A methionine sits on a helix of the target, a BON domain-containing protein from Asanoa, with an aspartate beside it and a leucine one turn away. The site extends from this helix to a neighbouring strand and a long, proline-rich N-terminal segment. The structures and binding effects described here are model predictions, not experimental findings.

Target sequence: MIFPYPPPMPGDPWFRRPSGRGPSSHDDLLALAVMDELSADPHLAGGEILVEVQNRVVILDGVVPSAHTRQVAGDAAWRVEGVFDVANRISVESPRRR

Starting design, a 93-residue minibinder: QDRPRPRGPRENYRRLRAAVRASGLPLEAQLLALYAFFQTVRRQRRAGIRRSERSRASYEAGGWLAFLRTANNVIDVWLYDAARRIVFFARLQ

Backbone model:
Amino acid sequence: MIFPYPPPMPGDPWFRRPSGRGPSSHDDLLALAVMDELSADPHLAGGEILVEVQNRVVILDGVVPSAHTRQVAGDAAWRVEGVFDVANRISVESPRRR
Amino acid sequence: QDRPRPRGPRENYRRLRAAVRASGLPLEAQLLALYAFFQTVRRQRRAGIRRSERSRASYEAGGWLAFLRTANNVIDVWLYDAARRIVFFARLQ
């Protein structure tokens, strides 16, 4: 393993005051479970999808190449245990758009 | 042409997930690394920060610490144990 130069040192202030906490809520863990499901689905290879979860509602955002891909992403989120609702805000990119 | 285009967040998440699972670390540490990456990407996109720009973030859970550094279209992920020894590193491009 090659570390980027230089590796962060234990005395650095951010060791004492992290930027944030790790996953601590059901929504945080649910977001990771949704990300796992999305990352594992081969039908989603062509898109950029971001996940947010609030009160067990999954919010999907990003851009995918087709309406079918958008639907697959929503279906994948619904498969995750504990999801209360899915707000599918993914955009479909036109093949000819800049 | 210079370098290949950087991988998207979904592909980099898959790569990080595979790497951290292969490390054999406890599940809490694995989840911390994945969450830290996920949150860092979300925050950068919301703030309009490009991967070519320098940024740092750290996340703590259960004595574990994840540190992420973005520069030159690369996201580096370190994990430290409670004694602050480096126990994992991944470079995501």

The first variant is p.Tyr13Val/p.Tyr35Leu. In the binder's first helix, Tyr13 packs on target Met35 and Asp36 and hydrogen-bonds to the latter. In its second helix, Tyr35 lies against target Gly22, Pro23 and Leu32 and hydrogen-bonds to Asp28. The predicted outcome is a greatly destabilized complex, with no reliable placement of the binder. Both replacements lose a ring and a hydrogen-bond donor, a plausible cause, though their effects cannot be separated.

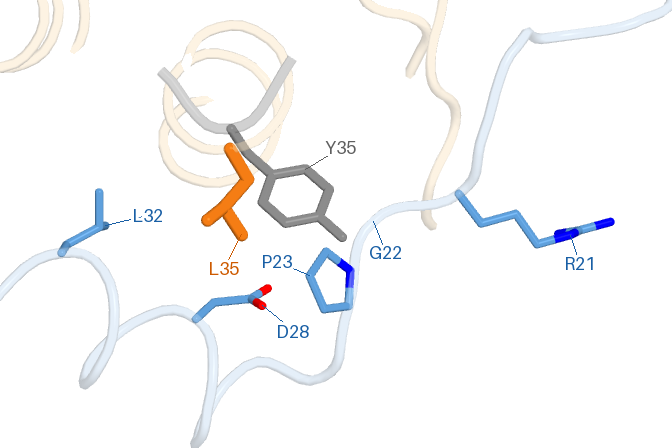
Binder p.Tyr35Leu near target Pro23, Asp28 and Leu32, with the old side chain gray, the new one orange and target residues blue. Dashes in these pictures mark polar contacts in a single prediction; the discussion ignores those that don't recur across predictions.

The p.Phe67Tyr/p.Trp78Phe variant is built from the starting design. Both positions lie in binder strands and touch target Pro8, and Phe67 also meets Trp14. It is predicted to be neither stronger nor weaker, and is set aside. Tyr67 retains both partners, while Phe78 touches Pro7 and Pro8. Aromatic faces pack well against proline, which may explain the tolerance.

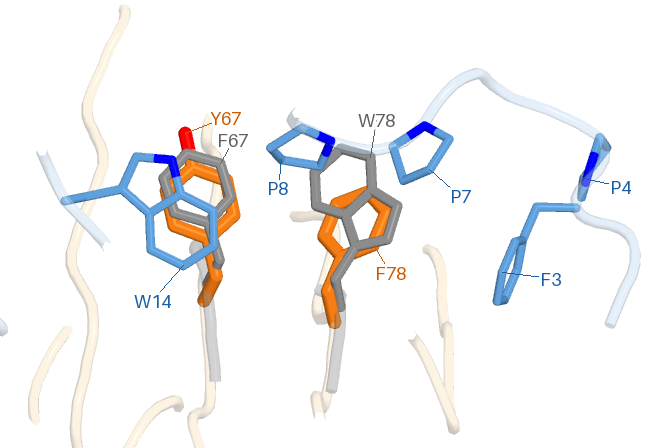
Binder p.Phe67Tyr/p.Trp78Phe with target Pro7, Pro8 and Trp14.

In p.Arg17Asn/p.Tyr80Val, the mutations replace a first-helix arginine salt-bridged to target Asp36 and a third-strand tyrosine that packs on Pro8 and Phe15 and hydrogen-bonds to the Pro8 backbone. The pair appears detrimental to predicted binding. Asn17 hardly reaches Asp36, Val80 keeps only Phe15, and binder Arg84 loses its Phe15 contact. Either shortened side chain could be responsible.

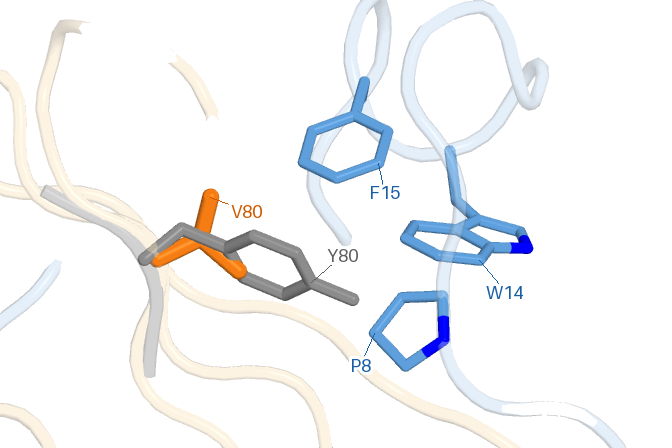
Binder p.Tyr80Val with target Pro8, Trp14 and Phe15.

The p.Pro9Arg variant alters a first-helix proline that only grazes target Glu48. Its predicted affinity is compromised. Despite its opposite charge, Arg9 also makes little contact with Glu48, and binder Tyr80 stops packing on Pro8. The local contacts do not explain the decline.

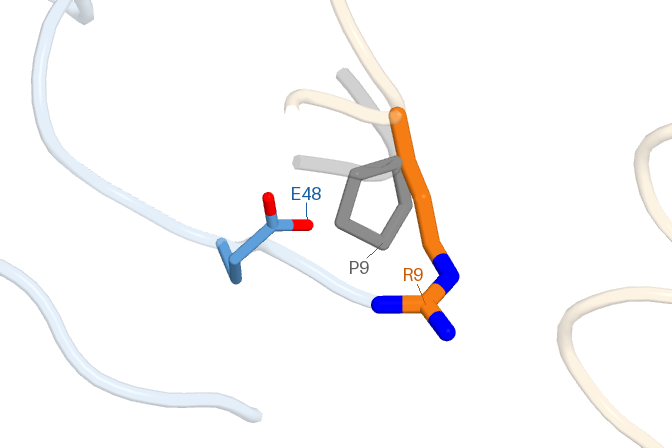
Binder p.Pro9Arg beside target Glu48.

Next comes p.Arg14Asn/p.Leu31Ser. Arg14, in the binder's first helix, rests on target Ser39, and Leu31, in the second, packs on target Leu32. Owing to this pair, the modelled complex weakens. Asn14 stays on Ser39 and hydrogen-bonds to its backbone, but Ser31 only brushes Pro23 and Leu32. Lost hydrophobic packing is a reasonable suspect, although it is not tested alone.

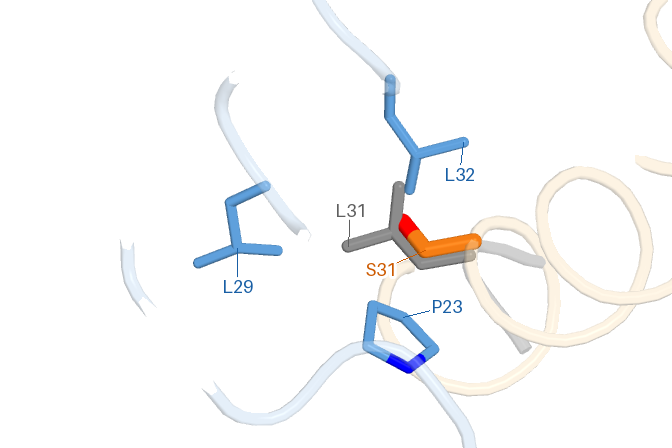
Binder p.Leu31Ser with target Pro23, Leu29 and Leu32.

The p.Arg69Met variant changes a second-strand residue that hydrogen-bonds to the backbone of target Pro6. By the model's reckoning, it binds about as well as the starting design, which remains the best design so far. Met69 packs on target Tyr5, binder Asp76 hydrogen-bonds to that tyrosine, and binder Arg45 forms a salt bridge with Glu48. These gains may offset the lost bond.

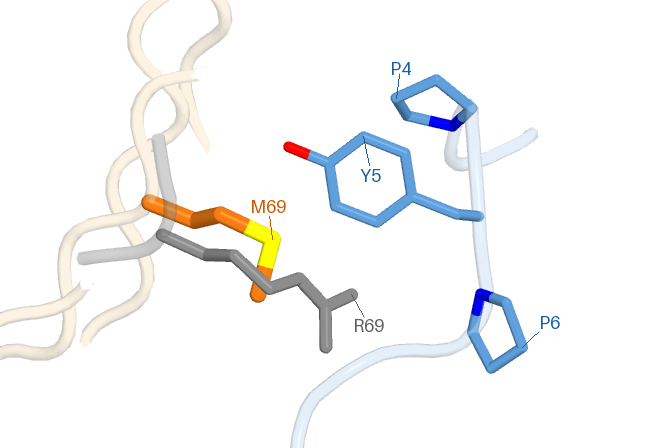
Binder p.Arg69Met with target Pro4, Tyr5 and Pro6.

With p.Pro9Ile, attention returns to the proline at the edge of target Glu48. The predicted outcome is a stabilized complex, and this becomes the best design so far. Ile9 packs on Glu48 and hydrogen-bonds to it through its own backbone, and the Arg45 salt bridge appears again. Replacing proline frees a backbone NH, but arginine offered that too, so the fit of the branched, nonpolar side chain probably matters.

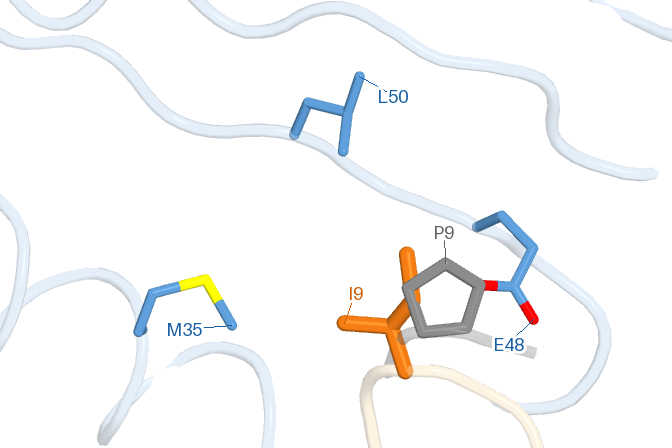
Binder p.Pro9Ile with target Met35, Glu48 and Leu50.

The p.Leu34Phe/p.Phe88Trp variant is built on the Ile9 design. Second-helix Leu34 makes only glancing contact with target Leu32, as does fourth-strand Phe88 with Met1. It is predicted to be much the weaker binder. Phe34 gains nothing, and Trp88 has no steady partner. Meanwhile, binder Tyr35 loses its Asp28 hydrogen bond and Leu32 packing, and Arg17 stops packing on Asp36. The added bulk may displace useful neighbours.

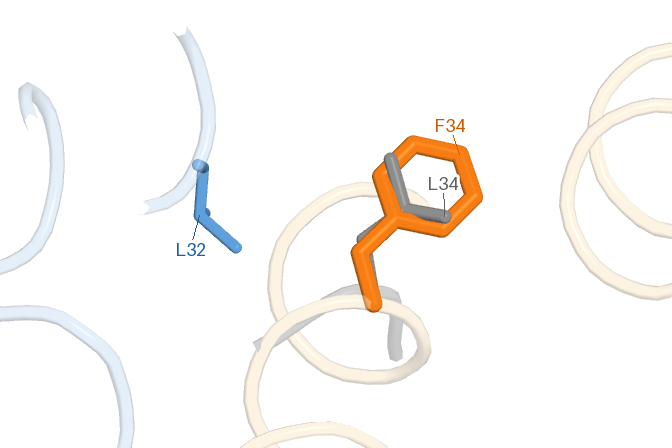
Binder p.Leu34Phe near target Leu32.

In p.Tyr13Leu/p.Tyr80Phe, binder Tyr13 starts against target Met35 and Asp36, and Tyr80 against Trp14 and Phe15. They hydrogen-bond to Asp36 and the Pro8 backbone, respectively. The pair appears severely detrimental in the prediction, which finds no dependable binding arrangement. Neither new side chain can donate a hydrogen bond. As with valine, an aliphatic residue at position 13 accompanies a steep decline, but again a second mutation shares the suspicion.

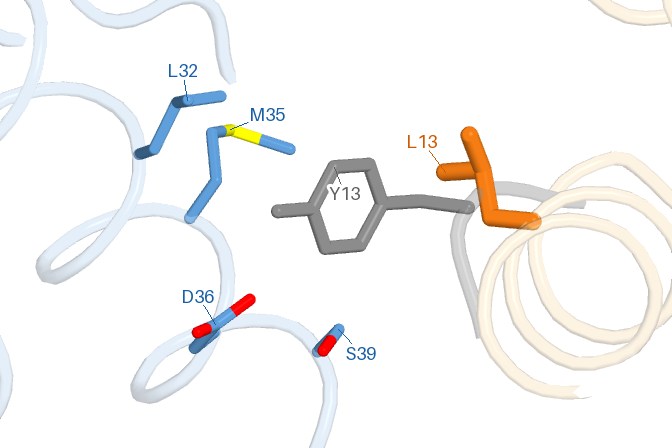
Binder p.Tyr13Leu, laid onto the earlier design's pose, with target Leu32, Met35, Asp36 and Ser39.

The p.Tyr13Trp/p.Glu60Ala variant changes the same tyrosine on target Met35 and Asp36, together with a first-strand glutamate that touches Pro18 and pairs its backbone with Gly20 and Gly22. Predicted affinity is improved, and both mutations are carried forward. Trp13 keeps a hydrogen bond to Asp36 while extending its packing to Leu32 and Ser39. Ala60 preserves the earlier contacts, since backbone pairing needs no long side chain. The broader ring with its own donor is an attractive explanation, though removing the glutamate could also contribute.

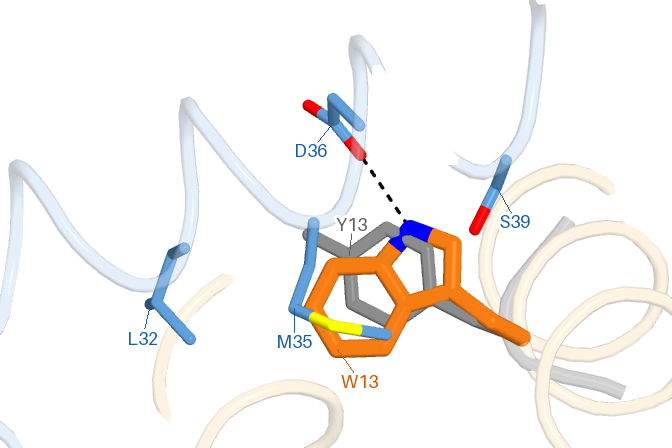
Binder p.Tyr13Trp with target Leu32, Met35, Asp36 and Ser39.

Two binder strand positions change in p.Arg69Glu/p.Trp78Phe. Arg69 now packs on target Tyr5 and hydrogen-bonds to the Pro6 backbone, while Trp78 rests on Pro7. With these mutations, the modelled complex weakens drastically, and the binder's position becomes uncertain. Phe78 and Met69 were each tolerated in earlier variants, which points toward Glu69: a carboxylate cannot donate to a backbone carbonyl and is less suited than methionine to nonpolar packing. The background has changed, however, so this remains an inference.

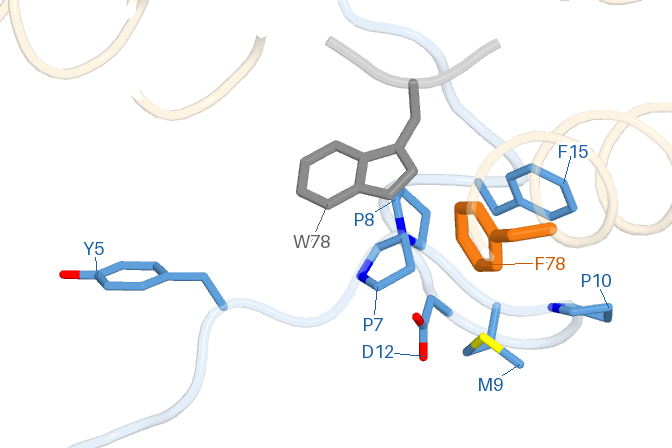
Binder p.Trp78Phe, laid onto the earlier design's pose, with target Tyr5, Pro7, Pro8 and Phe15.

The p.Leu32Arg variant concerns the binder's own Leu32, a second-helix residue just skimming target Gly22 and Pro23. By the model's reckoning, it is a far weaker binder than the best design so far. Arg32 actually packs on Pro23, so the contacts do not account for this. The leucine may support the binder's fold in a way that a charged residue cannot.

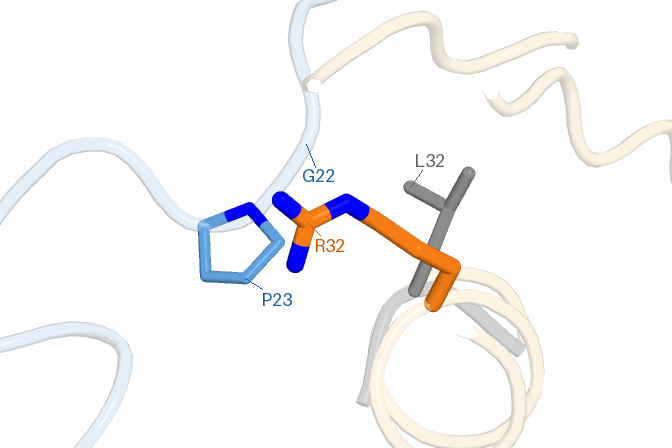
Binder p.Leu32Arg with target Gly22 and Pro23.

The p.Leu34Phe/p.Tyr80Phe variant combines two mutations seen before. Binder Leu34 lies at the fringe of target Leu32, and Tyr80 packs on Pro8 and Phe15 while hydrogen-bonding to the Pro8 backbone. The predicted outcome is severe destabilization, without a trustworthy docked structure. Crowding at position 34 or the missing hydroxyl at 80 could explain it. Each has now appeared in two unfavorable pairs, but never alone.

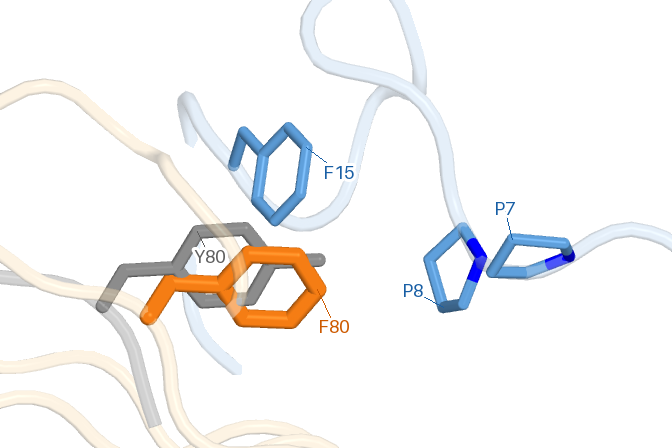
Binder p.Tyr80Phe with target Pro7, Pro8 and Phe15.

The p.Arg14Gln/p.Ser58Gln variant is built from the best design so far. There, binder Arg14 packs on target Ser39 and hydrogen-bonds to its backbone, and first-strand Ser58 makes backbone hydrogen bonds with Ser19 and Gly20. The variant is predicted to be neither stronger nor weaker, and is not retained. Gln14 reproduces the arginine's contacts. Gln58 keeps the backbone pairing, packs on Trp14 and Pro18, and hydrogen-bonds to the backbone of target Trp14 and Arg17. Extra contacts need not pay, perhaps because immobilizing a flexible side chain has a cost.

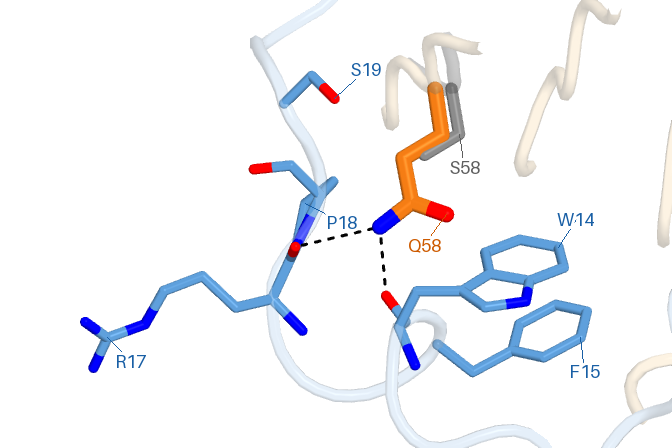
Binder p.Ser58Gln with target Trp14, Arg17, Pro18 and Ser19.

In p.Phe38Tyr/p.Ile86Pro, the binder's second-helix Phe38 starts among target Ala31, Leu32, Met35 and Val51, and loop residue Ile86 on Pro7. The pair appears beneficial to predicted binding and is carried forward. Tyr38 preserves the packing and adds a hydrogen bond to the Val51 backbone. Pro86 meets Phe3 as well as Pro7, and binder Trp78 also reaches Phe3. Binder Arg10 trades its backbone partners Leu38, Ser39 and Asp41 for Gly46. The new hydroxyl bond and a stiffer loop could both help; neither is isolated.

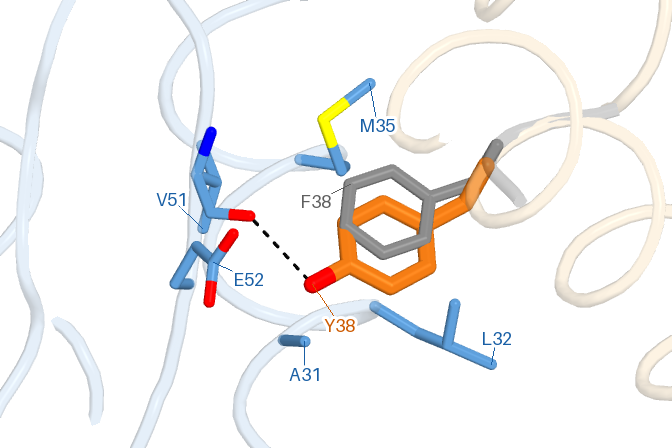
Binder p.Phe38Tyr with target Ala31, Leu32, Met35 and Val51.

The p.Arg42Phe variant replaces a second-helix arginine that packs on target Glu52 and forms a salt bridge with it. Predicted affinity is essentially unaltered, and the arginine stays. Phe42 instead packs on Met35, Leu50 and Val51, suggesting that hydrophobic contact roughly repays the lost charge pair.

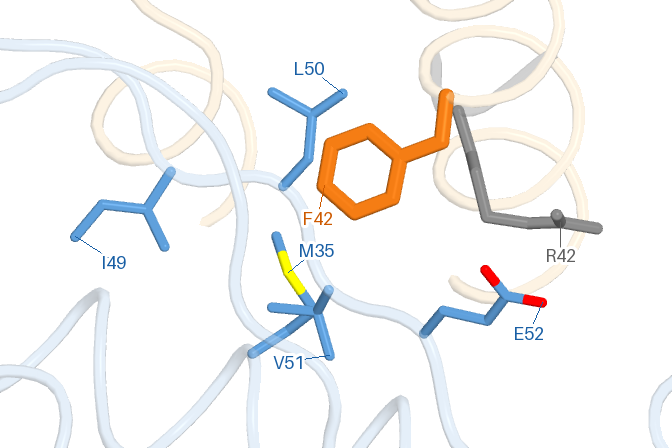
Binder p.Arg42Phe with target Met35, Leu50, Val51 and Glu52.

The p.Arg84Ile variant changes a binder loop residue lying against target Phe15. Owing to this mutation, the modelled complex weakens greatly. The binder shifts, and Ile84 meets Phe3 instead. Binder Ser58 loses its backbone pairing with Ser19, and Arg10 returns to its earlier partners. A long, cationic side chain against the Phe15 ring may help hold the binder in register.

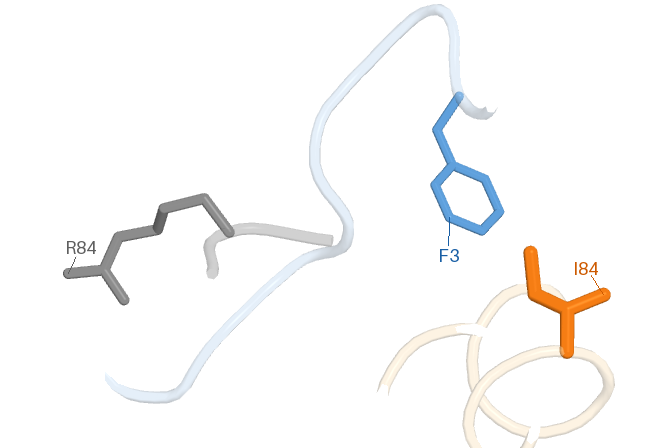
Binder p.Arg84Ile with target Phe3, the old binder laid onto the new pose.

The overall best design carries p.Pro9Ile/p.Tyr13Trp/p.Phe38Tyr/p.Glu60Ala/p.Ile86Pro. It is predicted to bind far better than the start, with a confidently modelled interface.

Final sequence: QDRPRPRGIRENWRRLRAAVRASGLPLEAQLLALYAFYQTVRRQRRAGIRRSERSRASYAAGGWLAFLRTANNVIDVWLYDAARRPVFFARLQ

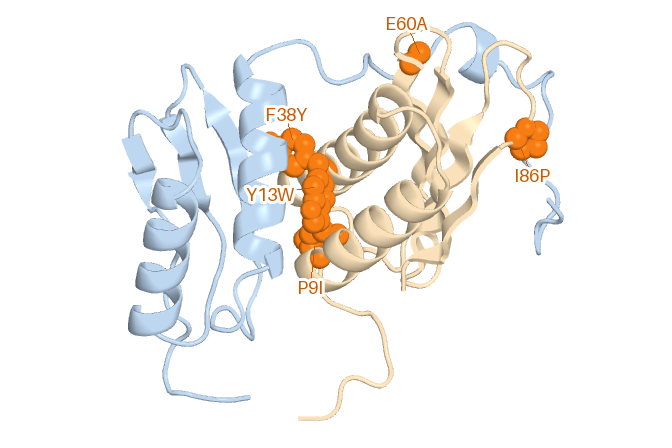
The whole final complex, with the target pale blue, the binder pale orange and side chains that differ from the start as orange spheres.

Against the target's helix and adjoining strand, the predictions favor aromatic side chains that also donate hydrogen bonds: Trp13 to Asp36, Tyr35 to Asp28 and Tyr38 to the Val51 backbone, together covering Leu32 and Met35. Around them, binder Ile9 packs on Glu48, Arg10 grips the loop after the helix, and arginines 17, 45 and 46 pair with Asp36, Glu48 and Glu52. Position 42 accepts arginine or phenylalanine.

Along the N-terminal segment, the predictions favor backbone pairing by binder positions 58 and 60 with target Ser19, Gly20 and Gly22, and rings at 67, 78, 80 and 86 against the prolines and aromatics. Tyr80 is best left with its hydroxyl, and Arg84 against Phe15.

The clearest things to avoid, each unfavorable alone in the predictions, are arginine at binder position 9 or 32 and isoleucine at 84. Paired mutations also caution against aliphatic residues at 13, 35 or 80, shortening 17 or 31, enlarging 34 or 88, and placing an acid at 69.